The site on this target, an HTH hxlR-type domain-containing protein from Bacteroidota, posed a problem of mixed chemistry. Its largely helical surface was rich in glutamates, yet basic side chains and tryptophans lay among them, so an antibody Fv had to face both signs of charge and aromatic rings at once. All structures and outcomes described here were computed, not measured in an assay.

Target sequence: MKTKQQAIIEKICPLEFAVNTISGKWKIPIIWRINEGEKRPSEMLRGIVSVDRRVLNQQLKELEGDGILSKKSFNELPPRVEYTLTPLGEKLVEVLWKLNAWGELLMEEKANN

Starting Fv: VH: QVQLQESGPGLVKPSETLSLTCTVSGFSGYFNSDHWVRQAPGKGLEWLGVIRDSGKTNYNTPFTSRLTISVDTSKNQFSLKLSSVTAADTAVYYCARWVRGGLLHWGQGTLVTVSS VL: EIVLTQSPDFQSVTPKEKVTITCRASQSVGISLHWYQQKPDQSPKLLIKHADILASGIPSRFSGSGSGTDFTLTINSLEAEDAATYYCQQHKRGTSTFGQGTKLEIK

The predicted pose of the binder on its target:
Amino acid sequence: MKTKQQAIIEKICPLEFAVNTISGKWKIPIIWRINEGEKRPSEMLRGIVSVDRRVLNQQLKELEGDGILSKKSFNELPPRVEYTLTPLGEKLVEVLWKLNAWGELLMEEKANN
Amino acid sequence: QVQLQESGPGLVKPSETLSLTCTVSGFSGYFNSDHWVRQAPGKGLEWLGVIRDSGKTNYNTPFTSRLTISVDTSKNQFSLKLSSVTAADTAVYYCARWVRGGLLHWGQGTLVTVSS
Amino acid sequence: EIVLTQSPDFQSVTPKEKVTITCRASQSVGISLHWYQQKPDQSPKLLIKHADILASGIPSRFSGSGSGTDFTLTINSLEAEDAATYYCQQHKRGTSTFGQGTKLEIK
């Protein structure tokens, strides 16, 4: 028997699956900051308005679990954790730039109406 | 409209610290980072460094020991300090703002001459 | 460090011609490659972002292409006002470099 998740994936539109994967208030802001070189959760906390550490860490865990980010822990005193984009995550960023360009057009339309 | 304006001394003595401030006025909406770029007379653009809204900085490798970029959010300003300058640091200095995919907003530039 | 090498350094061109400028990166920058125009005594102006996205207000005769290490800026049917120096810029992982520039003059 297929798992419940495997059965759902076979029935859903790939576009809907992609949108669901990156949905929510925090996923895109986090991806943008990592793409710009902010690798540590503490750096992202300073830049993303209104997110707390617990919520941020859960979002990072979900993005890692979805294969968009990879996590690296360093054996240092004190220990530090860094996140980077995976190859799948880098391809996602390319798609997001195209979506951002469309979003800019949409915002221009609303500003003019 | 957002406007960026560089300010600071146009003449700096060798071995001293070059210090510039960029004042941001107007509403630019959401932005990612603020940058310093310079251009020696008759030469190309040279990126110096960036400060992000998180406070994180990155500097171009040749400048890592001499360059400090900082921000004063209460004054809508960010600043450049370049220590131990020589005649090679004579250039037009630009501040610029990165807005999702490029340096969209630039100051007019200010010439800084390093001379005795 | 990622080095960007533009070609040509200089080109004298006739109005209405198609002009092609190339930018080569020493290592892959994905699509994090942007193009700027700079006229004498002016600040640079953003033309193309992310290899092929035209910036707002830029005439459609400008276009960009490429990914990875090889990029092209094209001016389809050059106009006299396009005489300027053109720079490519990479901005991967939050650090940046510029190409050395390509100066276009009108014959």

Numbering is sequential along each chain. Binder residues are marked heavy or light, and unmarked residues belong to the target. At the start, heavy CDR-H2 met the stretch from Arg33 to Arg46, light CDR-L3 reached Glu36 and Glu90, and other light residues lined the helix running from Glu94 to Glu104. Each candidate was built on the best design so far and compared with it, and substitutions were carried forward only where stated.

Per the model, light Lys49→Arg with light Ser56→His probably did not alter affinity for the target. The arginine, in the framework, preserved the salt bridge to Glu104, as might be expected when one cation replaces another. The histidine turned a marginal contact with Glu108 into a hydrogen bond, and light His50 gained one to Trp97, but these additions brought no evident benefit.

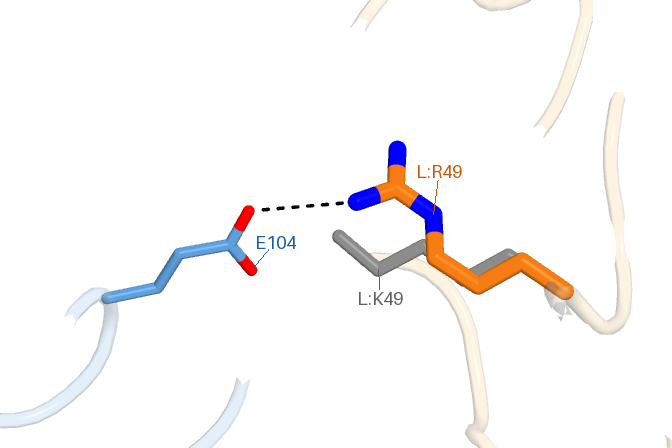
Light Lys49→Arg beside Glu104, with the old side chain in gray, the new one in orange and the target residue in blue. The close-ups each come from a single predicted structure, whose polar contacts are dashed; only those that persist from model to model count as bonds in the text.

Under heavy Trp98→Arg and heavy Gly101→Tyr, predicted affinity held steady. Both CDR-H3 positions had only grazed the target, whereas the arginine now formed a salt bridge with Glu36 and the tyrosine rested against Trp32. The light chain gained contacts with Lys98 and Asn35, but light His91 lost its hydrogen bond to Glu36, which may have offset the gains.

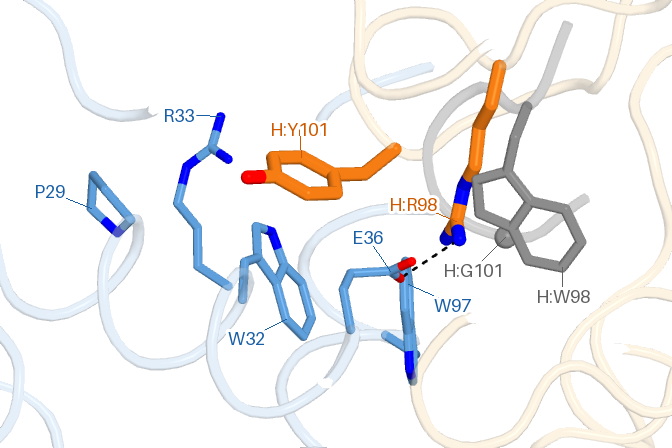
Heavy Trp98→Arg and heavy Gly101→Tyr near Trp32, Glu36 and Trp97, with the old binder laid onto the new pose.

Applied to the best design so far, heavy Lys56→Ser was predicted to favor binding. The CDR-H2 lysine had formed a salt bridge with Glu43 and a hydrogen bond to the Gly37 backbone. Serine still lay against Glu43 but bonded to Glu38 instead, while light His50 gained a hydrogen bond to Trp97. A short hydroxyl side chain may suit this loop better than a long, flexible cation that is costly to immobilize. The substitution was carried forward.

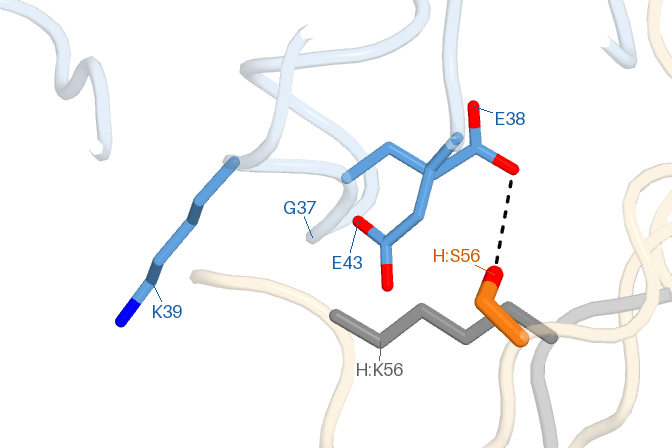
Heavy Lys56→Ser with Gly37, Glu38, Lys39 and Glu43.

The computed verdict on light Asp52→Lys with light Ser56→Ile was that binding worsened. The aspartate's salt bridge to Lys98 disappeared, as did the serine's faint contact with Glu108, and neither new CDR-L2 side chain engaged the target consistently. Placing a cation opposite Lys98 in place of its acidic partner was the likelier cause, although the substitutions were not separated.

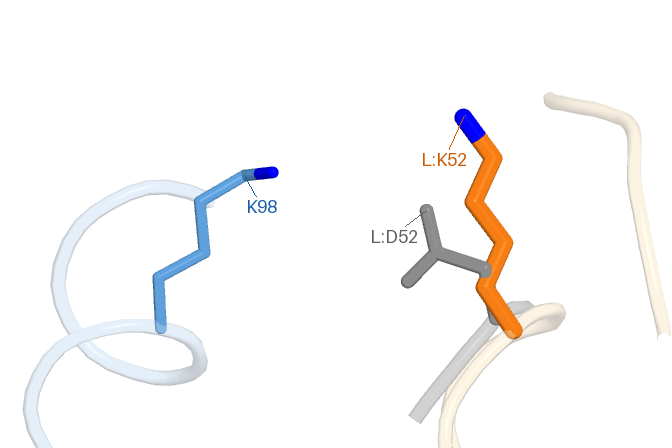
Light Asp52→Lys with Lys98.

According to the model, heavy Phe31→Met probably left affinity unchanged. The CDR-H1 phenylalanine had no persistent contact at this stage, while methionine settled against Trp32 and Arg33. The added packing may have been too modest to repay the ordering of a flexible side chain.

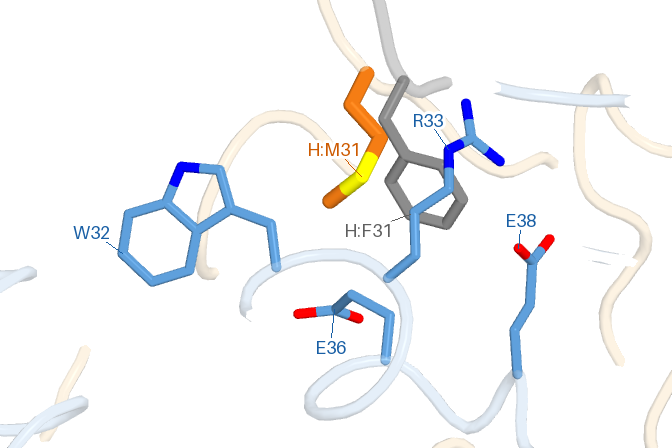
Heavy Phe31→Met with Trp32, Arg33, Glu36 and Glu38.

With light Gly30→Asn and light Arg93→Tyr, modelled affinity stayed level. The CDR-L3 arginine's salt bridge to Glu90 gave way to a hydrogen bond from the tyrosine, which also leaned on Asn35. In CDR-L1, where glycine had merely brushed Glu94, asparagine bonded to Glu90 as well. Neutral donors thus appeared able to stand in for the charge pair.

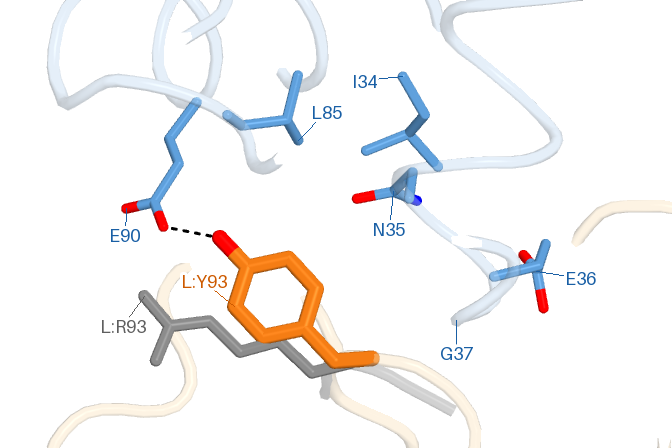
Light Arg93→Tyr near Asn35, Leu85 and Glu90.

Introduced into the best design so far, heavy Arg100→Phe was neutral for predicted binding. The phenyl ring lay against Trp97 as the arginine had, and light His50 lost its hydrogen bond to that residue. Both side chains can offer a flat face to an indole, which may explain the even exchange.

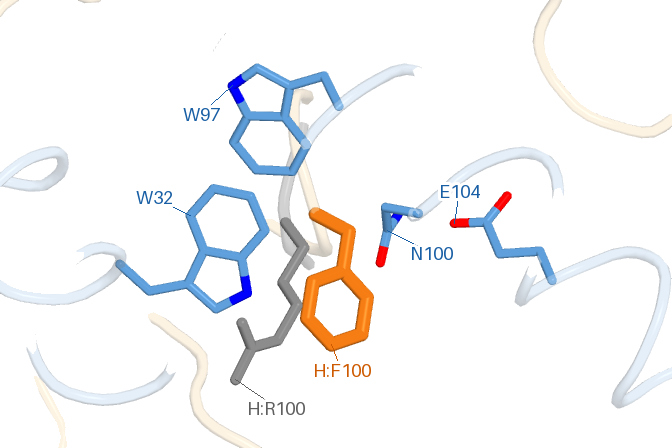
Heavy Arg100→Phe with Trp32, Trp97, Asn100 and Glu104.

For heavy Ser54→Asp, the verdict was a large loss of predicted binding. The serine had hydrogen-bonded to Glu38 and, through its backbone, to Arg46. The model could not place this candidate reliably, so its new contacts could not be read. Plausibly, a larger, charged side chain fitted poorly where a small hydroxyl had served the Glu38 carboxylate.

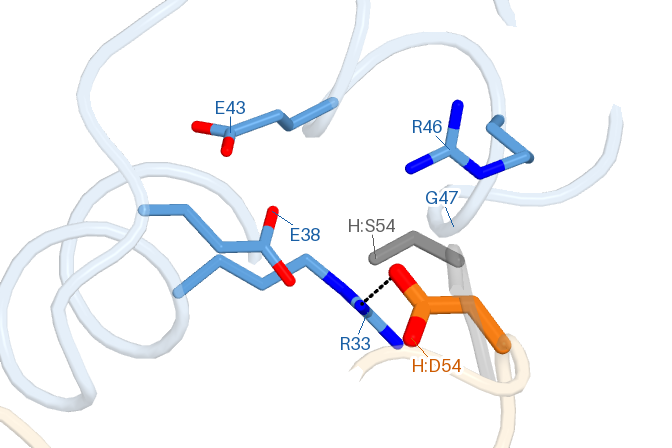
Heavy Ser54→Asp near Glu38, Glu43 and Arg46.

Per the model, heavy Trp98→Gln with light Lys92→Tyr probably boosted affinity. The old residues had only skimmed Glu36 and Glu90, respectively. Glutamine now hydrogen-bonded to Glu36, and tyrosine both bonded to Glu90 and packed against it. Elsewhere, heavy Ser56 added packing with Glu38 and light His50 lost its bond to Trp97. Supplying each carboxylate with a neutral donor may have been the advantage, though neither substitution could be credited alone. Both were carried forward.

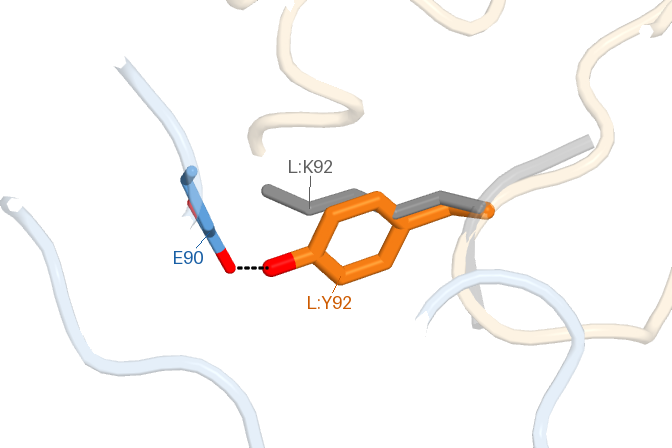
Light Lys92→Tyr with Glu90.

Under heavy Gly101→Pro and light Asp52→Pro, predicted affinity went down. The heavy proline packed against Trp32 and Trp97, where glycine had made little contact, but heavy Arg100 lost its hold on Trp97. The light proline gave up the Lys98 salt bridge and formed nothing lasting in return. That loss, or the backbone restraint imposed by either proline, could have been responsible.

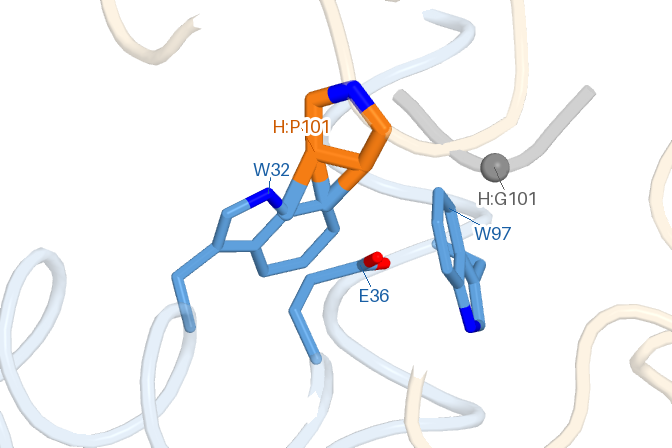
Heavy Gly101→Pro with Trp32, Glu36 and Trp97.

Applied to the best design so far, heavy Arg100→Phe with light Arg93→Gly was binding-neutral in the model. This time the phenylalanine lay against Asn100 and Glu104 instead of Trp97, from which light Ile53 also withdrew. Glycine surrendered the Glu90 salt bridge and a hydrogen bond to the Leu85 backbone, and only skirted Asn35 to Gly37. Light Arg93 therefore seemed dispensable, perhaps because light Tyr92 also engaged Glu90.

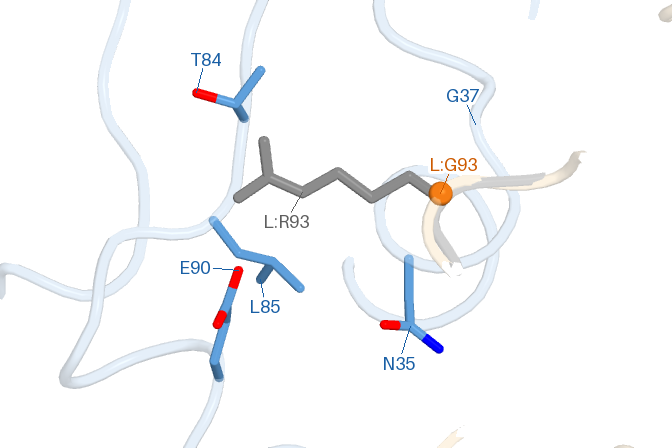
Light Arg93→Gly near Asn35, Gly37, Leu85 and Glu90.

The computed verdict on heavy Ser54→Lys with heavy Gly101→Val was that binding worsened sharply. Lysine lay along Arg46 and Gly47 without the serine's hydrogen bonds to Glu38 and Arg46. Valine made fuller contact with Trp97 than glycine had, but light Asp52 parted from Lys98 and light Ile53 from Trp97. Although the valine may have contributed, large losses with either charge at heavy position 54 suggested a need for serine's small size and hydroxyl.

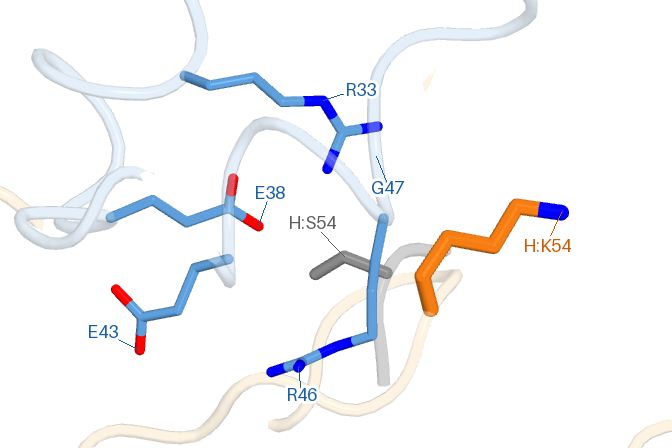
Heavy Ser54→Lys near Glu38, Arg46 and Gly47.

By the model's estimate, heavy Asn58→Asp with light Tyr92→Gln probably lowered affinity. Heavy position 58 stayed peripheral, its slight contact shifting from Glu36 to Gly37, while the glutamine kept neither of the tyrosine's interactions with Glu90. Packing of heavy Phe31 on Arg33 and light Ile53 on Trp97 also lapsed. Losing the tyrosine was a plausible cause, as was adding negative charge near an acidic loop.

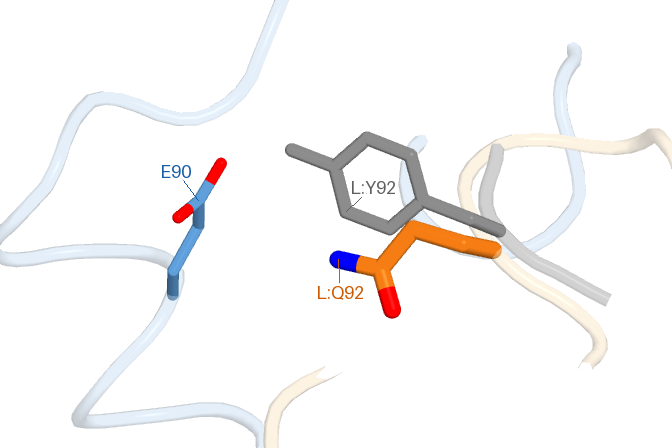
Light Tyr92→Gln with Glu90.

With light Lys49→His and light Asp52→Gln, expected affinity fell. The salt bridges to Glu104 and Lys98 were both lost, and neither replacement found a stable partner. Heavy Arg100 moved from Trp97 to Glu104, light His50 regained its bond to Trp97, and heavy Phe31 left Arg33. These rearrangements apparently could not make up for the missing charge pairs along the helix.

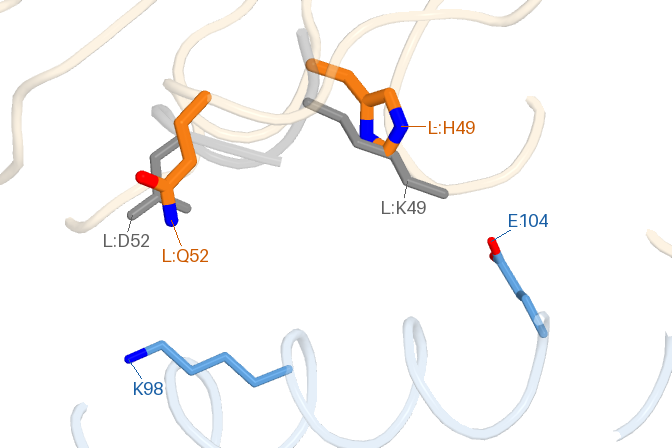
Light Lys49→His and light Asp52→Gln with Lys98 and Glu104.

Made in the best design so far, heavy Asp53→Lys with light Lys49→Asn disfavored predicted binding. Salt bridges to Arg33 and Glu104 vanished, leaving both positions without a regular contact. Heavy Arg100 reached Glu104, but heavy Phe31 and light Ile53 lost their packing on Arg33 and Trp97, respectively. Either broken pair could have mattered, and the new lysine may also have been repelled by Arg33.

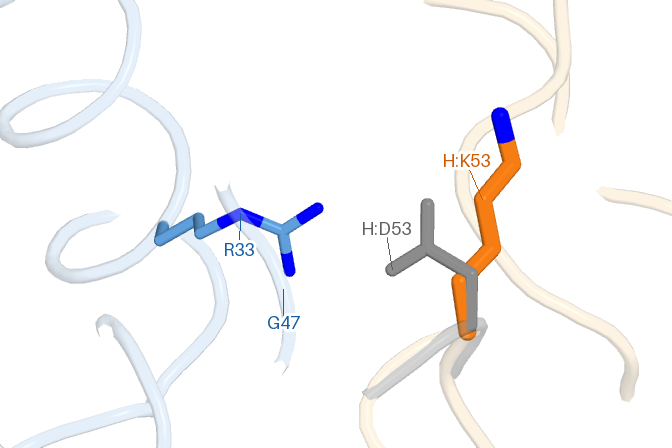
Heavy Asp53→Lys with Arg33 and Gly47.

For light Arg93→Lys, the modelled verdict was steady binding. Lysine retained the salt bridge to Glu90 but not the hydrogen bond to the Leu85 backbone. That bond seemed to contribute little, in keeping with the earlier tolerance of tyrosine and glycine here.

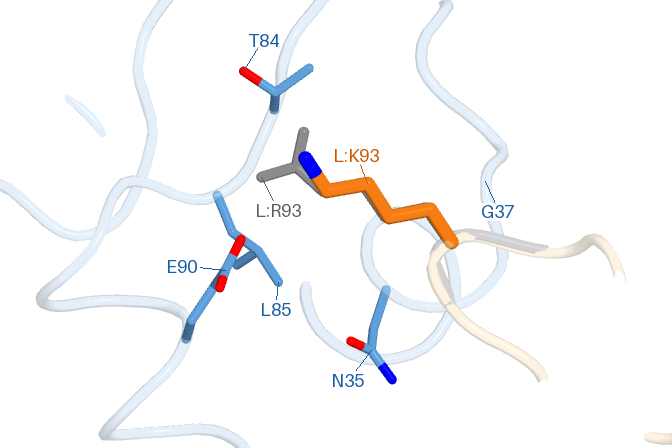
Light Arg93→Lys near Thr84, Leu85 and Glu90.

Per the model, heavy Gln98→Trp with heavy Arg100→Tyr probably did not change affinity. Restoring tryptophan removed the hydrogen bond to Glu36, and tyrosine exchanged the arginine's packing on Trp97 for glancing contacts with Trp97, Asn100 and Glu104. The contacts did not explain why this cost nothing. The result hinted that light Tyr92 had mattered more than heavy Gln98 when the two were introduced together.

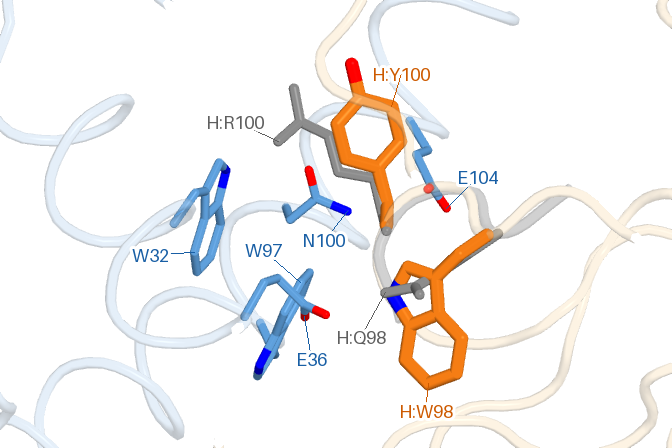
Heavy Gln98→Trp and heavy Arg100→Tyr near Glu36, Trp97, Asn100 and Glu104.

Under heavy Arg100→Ser and light Gly30→Thr, predicted affinity went up. In place of arginine's packing on Trp97, serine hydrogen-bonded to Asn100 and Glu104. Threonine just reached Glu90 and Glu94, where glycine had made no lasting contact, and heavy Arg52 and light Ile53 gained packing on Glu36 and Lys98, respectively. The serine's fit to this polar part of the helix offered the readiest explanation, but it was not tested alone. Both substitutions were kept.

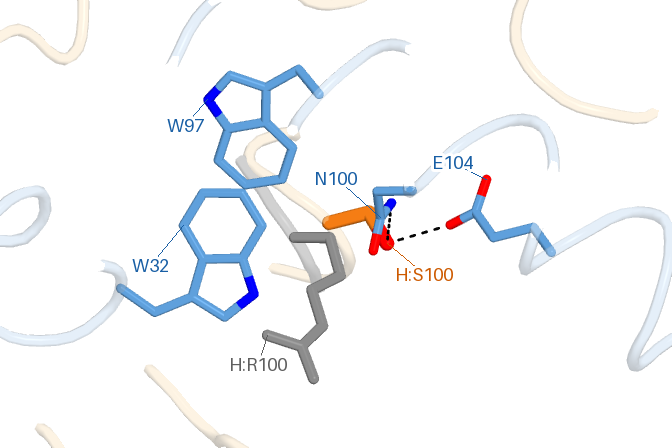
Heavy Arg100→Ser with Trp32, Trp97, Asn100 and Glu104.

This candidate ranked highest in the series. It differed from the start by heavy Lys56→Ser, heavy Trp98→Gln, heavy Arg100→Ser, light Gly30→Thr and light Lys92→Tyr. Its interface was modelled with confidence, and its predicted binding was far better than that of the starting design.

Final Fv: VH: QVQLQESGPGLVKPSETLSLTCTVSGFSGYFNSDHWVRQAPGKGLEWLGVIRDSGSTNYNTPFTSRLTISVDTSKNQFSLKLSSVTAADTAVYYCARQVSGGLLHWGQGTLVTVSS VL: EIVLTQSPDFQSVTPKEKVTITCRASQSVTISLHWYQQKPDQSPKLLIKHADILASGIPSRFSGSGSGTDFTLTINSLEAEDAATYYCQQHYRGTSTFGQGTKLEIK

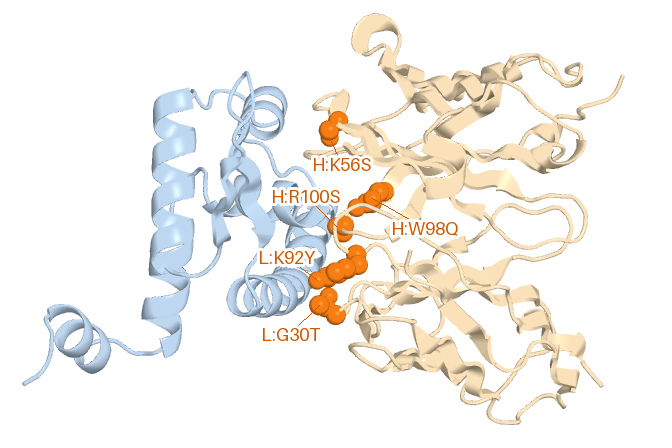
The whole final complex, with the target in pale blue, the binder in pale orange and the side chains that differ from the start as orange spheres.

Taken together, the predictions favored neutral hydrogen-bond donors facing the target's glutamates: serines at heavy positions 54 and 56 for Glu38 and, on evidence from paired substitutions, light Tyr92 for Glu90 and heavy Ser100 for Asn100 and Glu104. They also favored keeping complementary charges, with light Asp52 opposite Lys98, heavy Asp53 opposite Arg33, and lysine or arginine at light position 49 opposite Glu104, although none of these was varied alone. Heavy Arg52 and light His91 at Glu36, and light Ile31, light His50 and light Ile53 along the Trp97 helix, supported the interface but were never substituted. Light position 93 and heavy positions 31 and 98 accepted varied side chains, and extra packing on the target's tryptophans brought no evident gain. The predictions argued against removing or reversing the charges facing Arg33, Lys98 and Glu104, and most strongly against a larger, charged residue in place of heavy Ser54.